User: I have a nanobody designed against a DUF6966 domain-containing protein from Chryseobacterium.

Target: MTIKDYCLQISKLLEKADYEKSKVFIQLGNLYVTHKEEALSIIKKMYGGMGSFNDLVLYKDGKVDIEANEKLSVLREDLYKAVLSEIIKLRC

Starting nanobody: QVQLVESGGGLVQAGGSLRLSCAASGSTSGISLMGWYRQAPGKQRELVAAILSVGYIFYADSVKGRFTLSRDNAKNTVYLQMNSLKPEDTAVYYCNVLKSGSYWGQGTQVTVSS

Modelled complex:
């Protein structure tokens, strides 16, 4: 899967749970196609600090949505690995 | 084609403040990102702060809590308020605008003396 594909799948998971962050991932996926280096830098920065993408927990009807968070955990880890791989390729 | 006008740099003592501005003019529809990078002598250029067109703002960890990015959509202008400045903030600061292409300002020197 491409970085755009990961962003789109994450945006779909977020669509009802965190609509504002869903829009961010749509835009980052599109930005990756046209401005790869800038998009990679931004996506990587989202994984750091308090309140970061790493800290995001999804709720449904006021309760933790276990299934959605399991999917998000996999996508979040795979996106991070893909971002690091692409950054290494740009340095070479 | 987008033209960028940067202003606000200069020399300041540690603990002081500066406000950078970057005004975009020309064909400004479709801007996806506006922000600031900086480059210190002997270092790679680094992203300082940026705002996506959807309104999301992000900062480098080294400036969080000290720098504030804001945007005036009517003027297509971003401002970088830099507070509690440190000598390690010394760099040339570049405005960056992303559209179909990537546009860069001329750079403005920020020098923080101890």
């Amino acid at each position: 899967m491409t970085i755009k594909d990961y962003c789109l799948q994450i945006s779909k998971l977020l669509e009802k749970a965190d609509y504002e962050k869903s829009k961010v991932f749509i835009q980052l996926g599109n930005l990756y196609v046209t401005h790869k280096e800038e998009a990679l830098s931004i996506i990587k920065k989202m994984y750091g600090g308090m309140g970061s993408f790493n800290d995001l927990v999804l709720y449904k009807d006021g309760k933790v949505d276990i299934e959605a968070n399991e999917k998000l955990s996999v996508l979040r880890e795979d996106l991070y690995k893909a971002v690091l791989s692409e950054i290494i390729k740009l340095r070479c | 084609q987008v033209q960028l006008v940067e202003s606000g740099g200069g020399l300041v003592q540690a603990g002081g403040s500066l406000r950078l501005s970057c005004a975009a003019s020309g064909s400004t529809s479709g801007i996806s990102l506006m922000g600031w990078y900086r480059q210190a002598p002997g270092k790679q250029r680094e992203l300082v702060a940026a705002i996506l067109s959807v309104g999301y703002i992000f900062y480098a960890d080294s400036v969080k809590g000290r720098f504030t990015l804001s945007r005036d959509n009517a003027k297509n202008t971003v401002y970088l308020q830099m507070n509690s400045l440190k000598p390690e903030d010394t760099a040339v600061y570049y405005c960056n605008v992303l559209k179909s292409g990537s546009y860069w300002g001329q750079g403005t020197q920020v020098t923080v003396s101890s």

Numbering sequentially along each chain, how does it sit?

Expert: It lies against a mostly helical surface. In CDR2, binder L52, V54, Y56 and F58 cover target V24, Q27, L28, I42 and M46. Binder S32, S53 and V54 hydrogen-bond to target Q27, while CDR3 meets target H35 and E38. All structures and binding effects here are computed estimates that only experiments could confirm. Each candidate is compared with the parent, the best design so far.

User: Binder G101, in CDR3, only grazes target H35. Tell me if G101→L compromises predicted binding.

Expert: No, predicted binding is about the same, and the parent stays. Leucine also just grazes H35, so its extra bulk apparently finds little to grip.

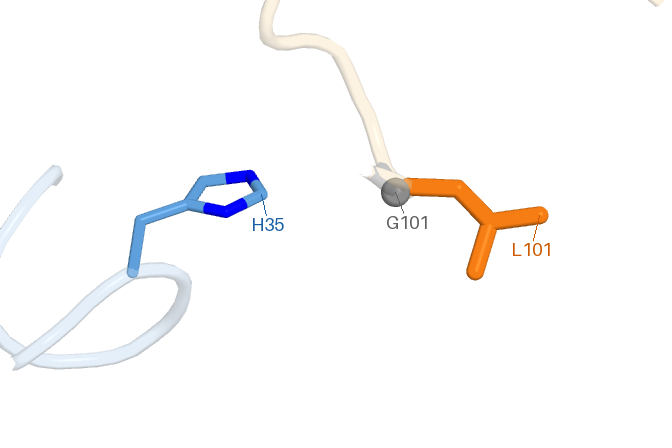
G101→L beside target H35, with the old side chain gray, the new one orange and target residues blue. Here and below, any dashes link polar atoms that lie close in one sampled model; the text goes by what most predictions agree on, which may be fewer bonds.

User: Binder L33, in CDR1, brushes target I42, and L98, in CDR3, rests on target H35 and E38. Does L33→F/L98→E give the target a stronger predicted partner?

Expert: No, a far weaker one, with no reliable pose. Glutamate may repel E38, or phenylalanine may crowd the interface, but the two effects cannot be separated.

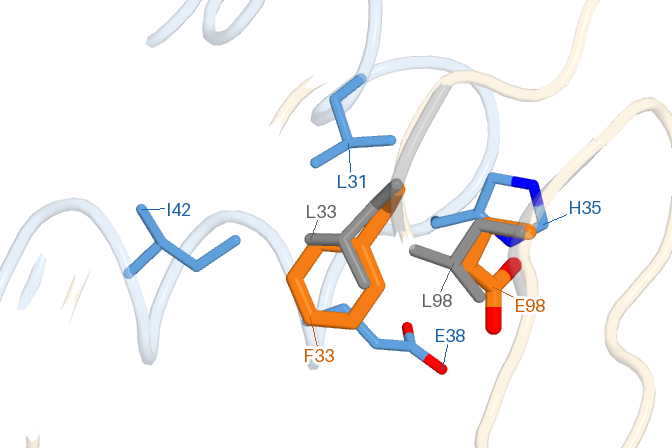
L33→F/L98→E overlaid on the parent's pose, with target L31, H35, E38 and I42.

User: Binder L52 sits against target L28, and F58 against target I42. Is the L52→Q/F58→W variant expected to bind less well?

Expert: Yes, far less well, and its placement is uncertain. Glutamine makes a greasy contact polar, while tryptophan demands more room. Either could be responsible.

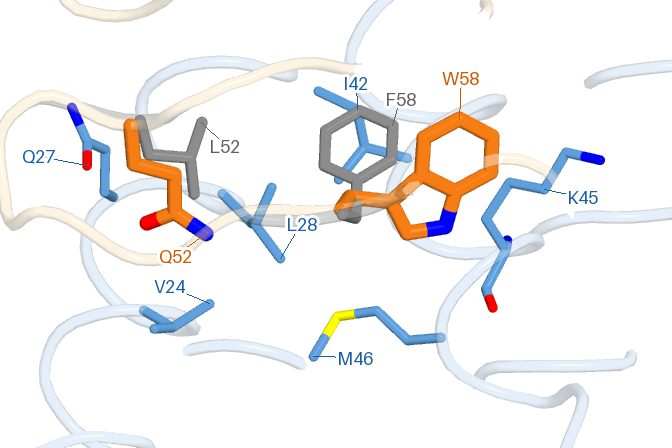
L52→Q/F58→W overlaid on the parent's pose, with target residues including L28 and I42.

User: Binder S32, in CDR1, makes a backbone hydrogen bond to target Q27. Does S32→Q push predicted affinity up or down?

Expert: Up, and this candidate becomes the parent. Q32 keeps that bond and adds packing against target L31. The longer side chain probably reaches surface that serine cannot.

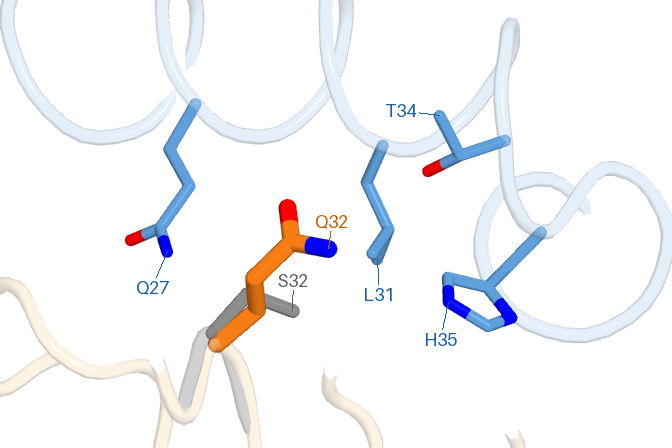
S32→Q with target Q27, L31, T34 and H35.

User: Binder S100, in CDR3, has only glancing contact with target H35. Could S100→R boost predicted binding?

Expert: No, it likely stays level, so the parent is unchanged. R100 makes a backbone hydrogen bond to H35, but its charged group finds no evident partner.

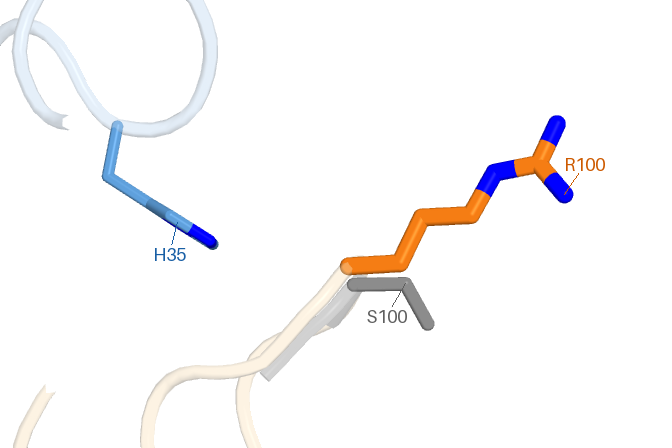
S100→R beside target H35.

User: Binder S102, also in CDR3, lightly touches target H35 and E38. Tell me if S102→D compromises binding in the model.

Expert: Yes, predicted binding is badly compromised, and no dependable pose emerges. Aspartate would put negative charge near E38, so repulsion is plausible. Even a marginal position can be sensitive to what fills it.

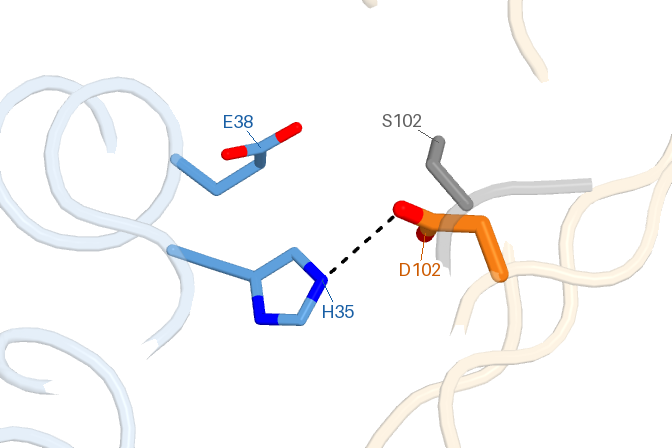
S102→D with target H35 and E38.

User: Binder V54 lies against target V24 and Q27, with a backbone hydrogen bond to Q27, and S100 still skims target H35. Does V54→A/S100→G make a stronger predicted partner?

Expert: No, a weaker one. A54 keeps those contacts and adds target K23, and G100 makes a backbone bond to H35. However, binder Q32 and K99 lose their backbone bonds to Q27 and H35. Thinner packing at 54 or a looser CDR3 could be the cause.

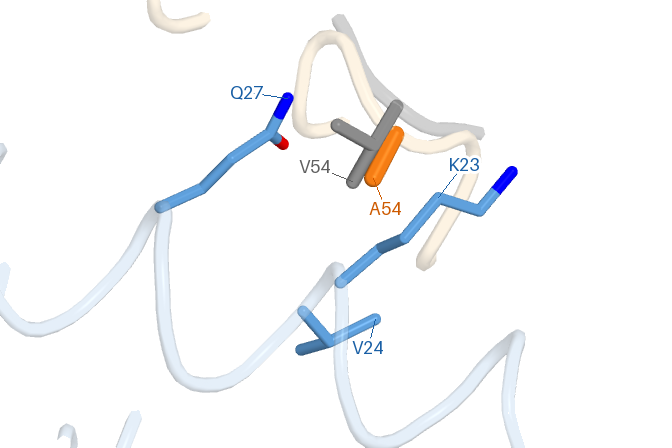
V54→A with target K23, V24 and Q27.

User: Binder F58 leans on target I42, and S100 is at the edge of target H35. Is F58→Y/S100→R predicted to bind less well than the parent?

Expert: No, it is predicted to bind better, and both substitutions carry forward. Y58 packs against target I42 and K45, binder Y56 gains contact with I42, and R100 hardly meets H35. Since S100→R alone made little difference, tyrosine is the likelier contributor. It keeps the ring and adds a polar tip that may suit the neighborhood of a lysine.

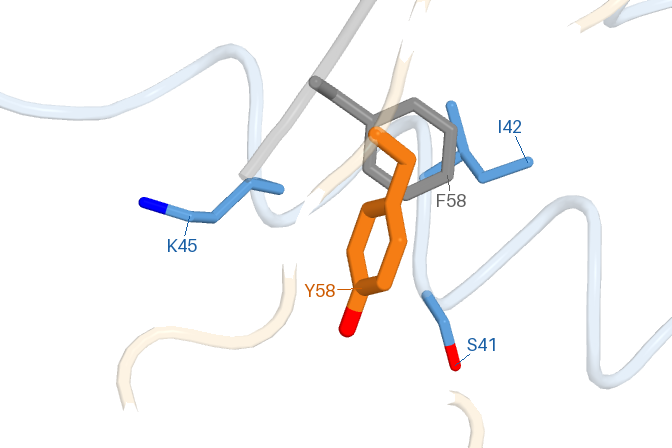
F58→Y with target S41, I42 and K45.

User: Binder Y58 now covers target I42 and K45, while L98 contacts target H35 and E38. Which way does Y58→N/L98→F push predicted affinity?

Expert: Far down, leaving no convincing pose. Asparagine gives up the broad aromatic surface, and phenylalanine puts a rigid ring beside a charged residue. Neither can be singled out.

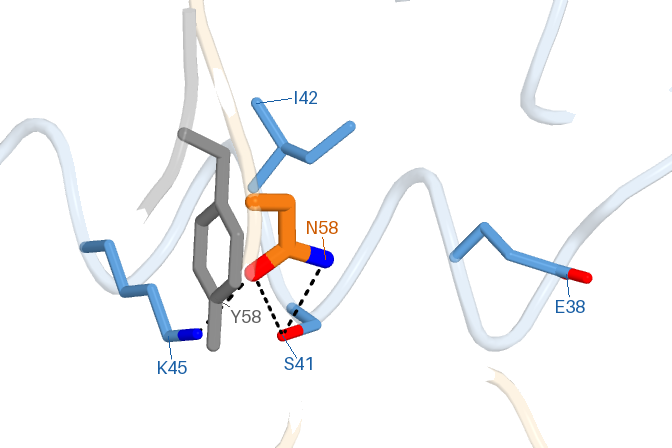
Y58→N with target E38, S41, I42 and K45.

User: Binder L33 makes only faint contact with target L31 and I42. Could L33→Y boost predicted binding?

Expert: No, it likely reduces it greatly. Y33 does pack against target E38 and I42, and binder L52 gains contact with target Q27, but binder Q32 loses a hydrogen bond it makes to target T34 in the parent. The contacts alone don't explain so large a drop. A ring may be too bulky here, which would also fit the earlier candidate containing L33→F.

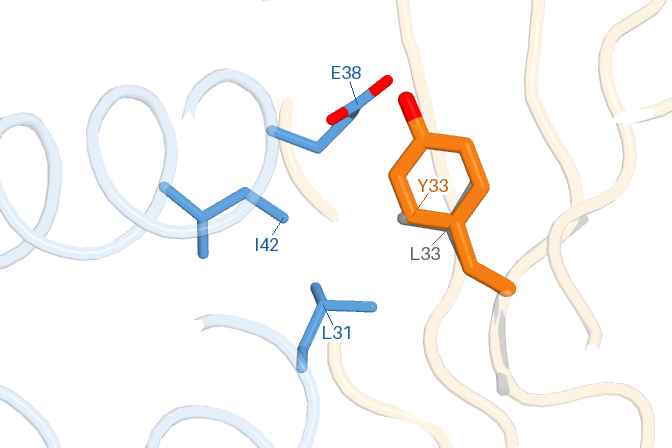
L33→Y with target L31, E38 and I42.

User: Binder L52, in CDR2, nestles against target L28. Tell me if L52→E compromises predicted binding.

Expert: Yes, severely, and the model cannot place the binder with confidence. Burying a carboxylate against leucine would strip away its water without supplying a partner. Together with the candidate containing L52→Q, this suggests the position needs to be nonpolar.

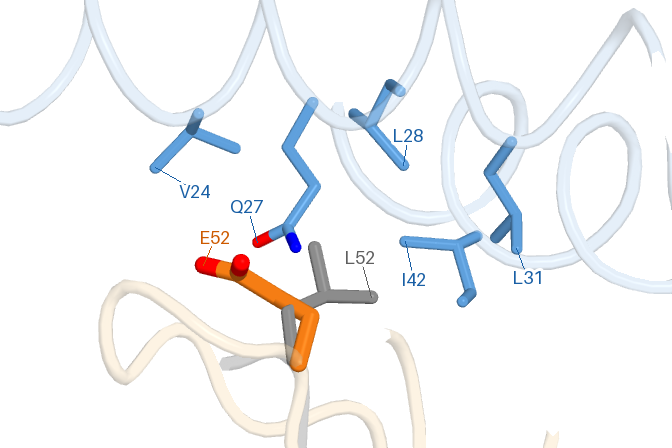
L52→E overlaid on the parent's pose, with target V24, Q27, L28, L31 and I42.

User: Binder L98 lies on target H35 and E38, and R100 just brushes H35. Does L98→D/R100→K give the target a stronger predicted partner?

Expert: No, a much weaker one, without a trustworthy pose. R100→K preserves the charge, so I suspect the aspartate near E38, though neither substitution is tested alone.

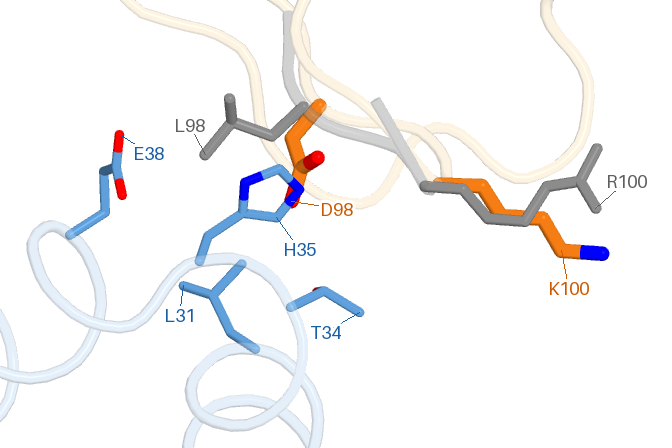
L98→D/R100→K overlaid on the parent's pose, with target L31, T34, H35 and E38.

User: Binder Y58 packs against target I42 and K45, and its neighbor Y59 grazes K45. Is Y58→F/Y59→H expected to bind less well?

Expert: Yes, less well. F58 keeps K45 but loses I42, and H59 makes no lasting contact. Binder Y56 also loses I42, S53 loses a backbone bond to target Q27, and framework D61 loses its salt bridge with K45. This fits a preference for tyrosine at 58, although H59 may contribute.

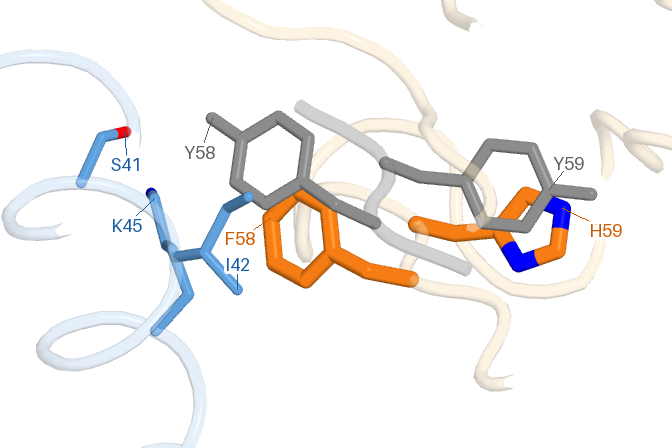
Y58→F/Y59→H with target S41, I42 and K45.

User: Binder Y56, in CDR2, rests against target V24 and I42. Does Y56→F move predicted affinity up or down?

Expert: Down. F56 keeps both contacts and adds target M46, while binder L52 picks up target Q27, so the contacts don't account for the decline. The hydroxyl may help in a way they don't reveal.

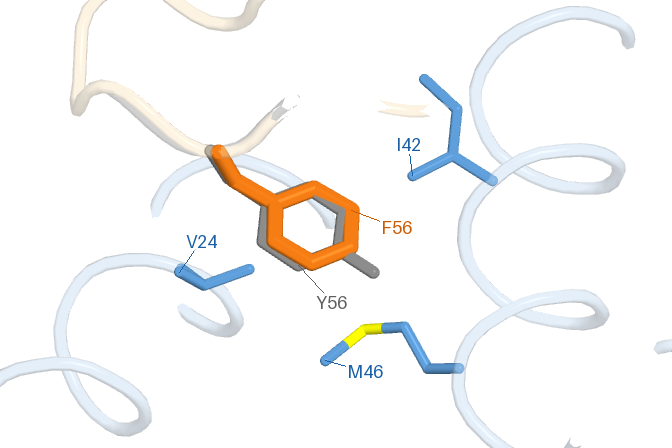
Y56→F with target V24, I42 and M46.

User: Binder V54 presses on target V24 and Q27 and makes its backbone bond to Q27. Could V54→G boost predicted binding?

Expert: No, it likely reduces it sharply, and no clear pose remains. Glycine removes the packing side chain and may loosen the loop that holds Q27. The milder loss in the candidate containing alanine is consistent with that.

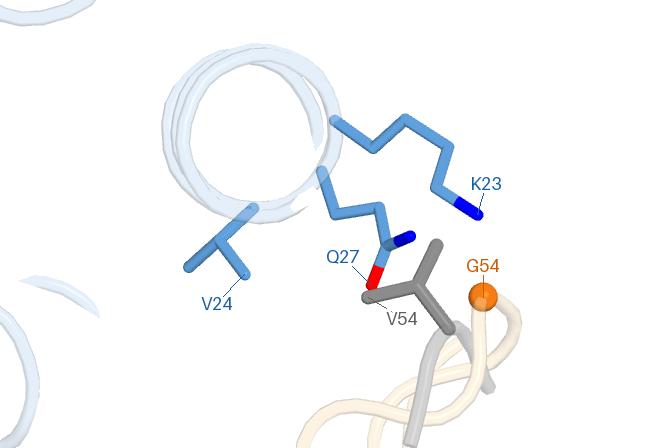
V54→G with target K23, V24 and Q27.

User: Binder Y56 still bridges target V24 and I42. Tell me if Y56→I compromises predicted binding.

Expert: Yes, heavily, with no well-defined pose. Isoleucine is hydrophobic, but shorter and branched. Since phenylalanine costs less, a flat ring seems important for spanning this patch.

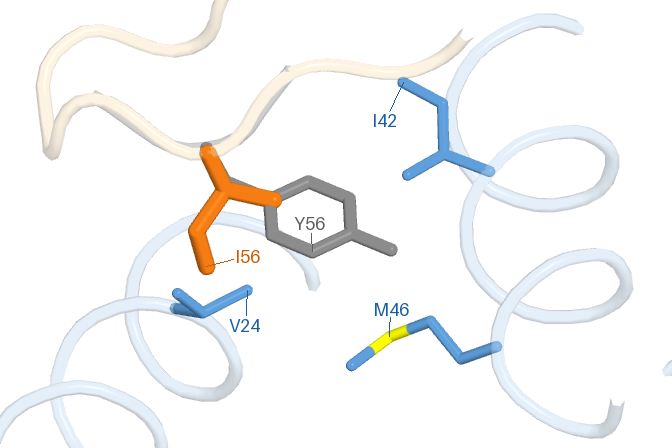
Y56→I overlaid on the parent's pose, with target V24, I42 and M46.

User: Binder L98 packs against target H35 and E38. Does L98→K give the target a stronger predicted partner?

Expert: Yes, a far stronger one, and it becomes the parent. K98 keeps both contacts and adds a salt bridge with E38, although binder Q32 loses its backbone bond to target Q27. Lysine's flexible carbon chain probably replaces leucine's packing while its amine pairs with the acid. That also fits the poor predictions for candidates with an acid or a rigid ring here.

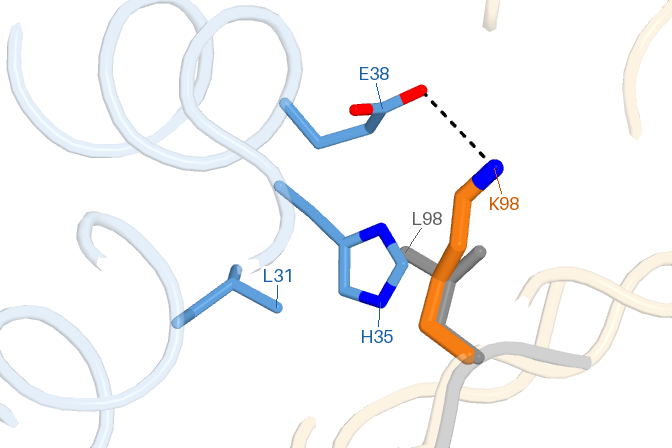
L98→K with target L31, H35 and E38.

User: Which design is best overall?

Expert: The one carrying S32→Q/F58→Y/L98→K/S100→R. It is predicted to bind far better than the starting design, with a confidently modelled interface.

Its sequence: QVQLVESGGGLVQAGGSLRLSCAASGSTSGIQLMGWYRQAPGKQRELVAAILSVGYIYYADSVKGRFTLSRDNAKNTVYLQMNSLKPEDTAVYYCNVKKRGSYWGQGTQVTVSS

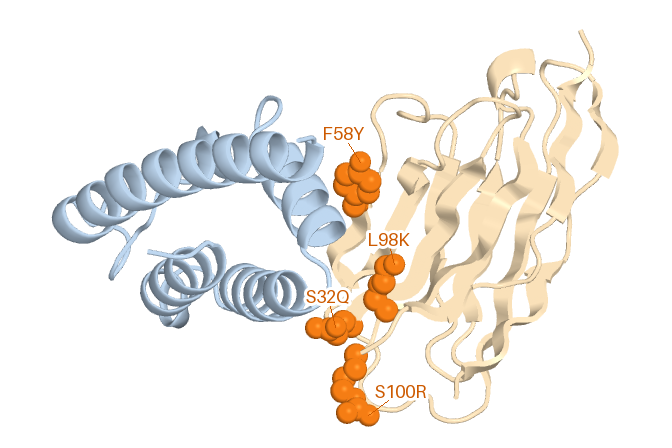
The whole final complex, with the target pale blue, the binder pale orange and side chains that differ from the start as orange spheres.

User: What does this target want from a binder?

Expert: The predictions favor a hydrophobic CDR2 patch bordered by complementary charges. Binder 52 suits leucine against target L28, and 54 suits valine against K23, V24 and Q27. Tyrosine is preferred at 56, over target V24, I42 and M46, and probably at 58, over I42 and K45.

Around that patch, binder S53 and V54 hydrogen-bond to target Q27, and glutamine at 32 reaches L31 and T34. Target E38 favors lysine at binder 98 and also takes a hydrogen bond from framework Y37. Binder D61 pairs with target K45, and K99 makes a backbone bond to target H35. Positions 100 and 101 seem to offer little gain.

The predictions argue against acids near target E38, at binder 102 and probably 98, and against charge at 52, a bulky ring at 33, shrinking 54 or removing the ring at 56. They reward matched shape and charge more reliably than added contacts.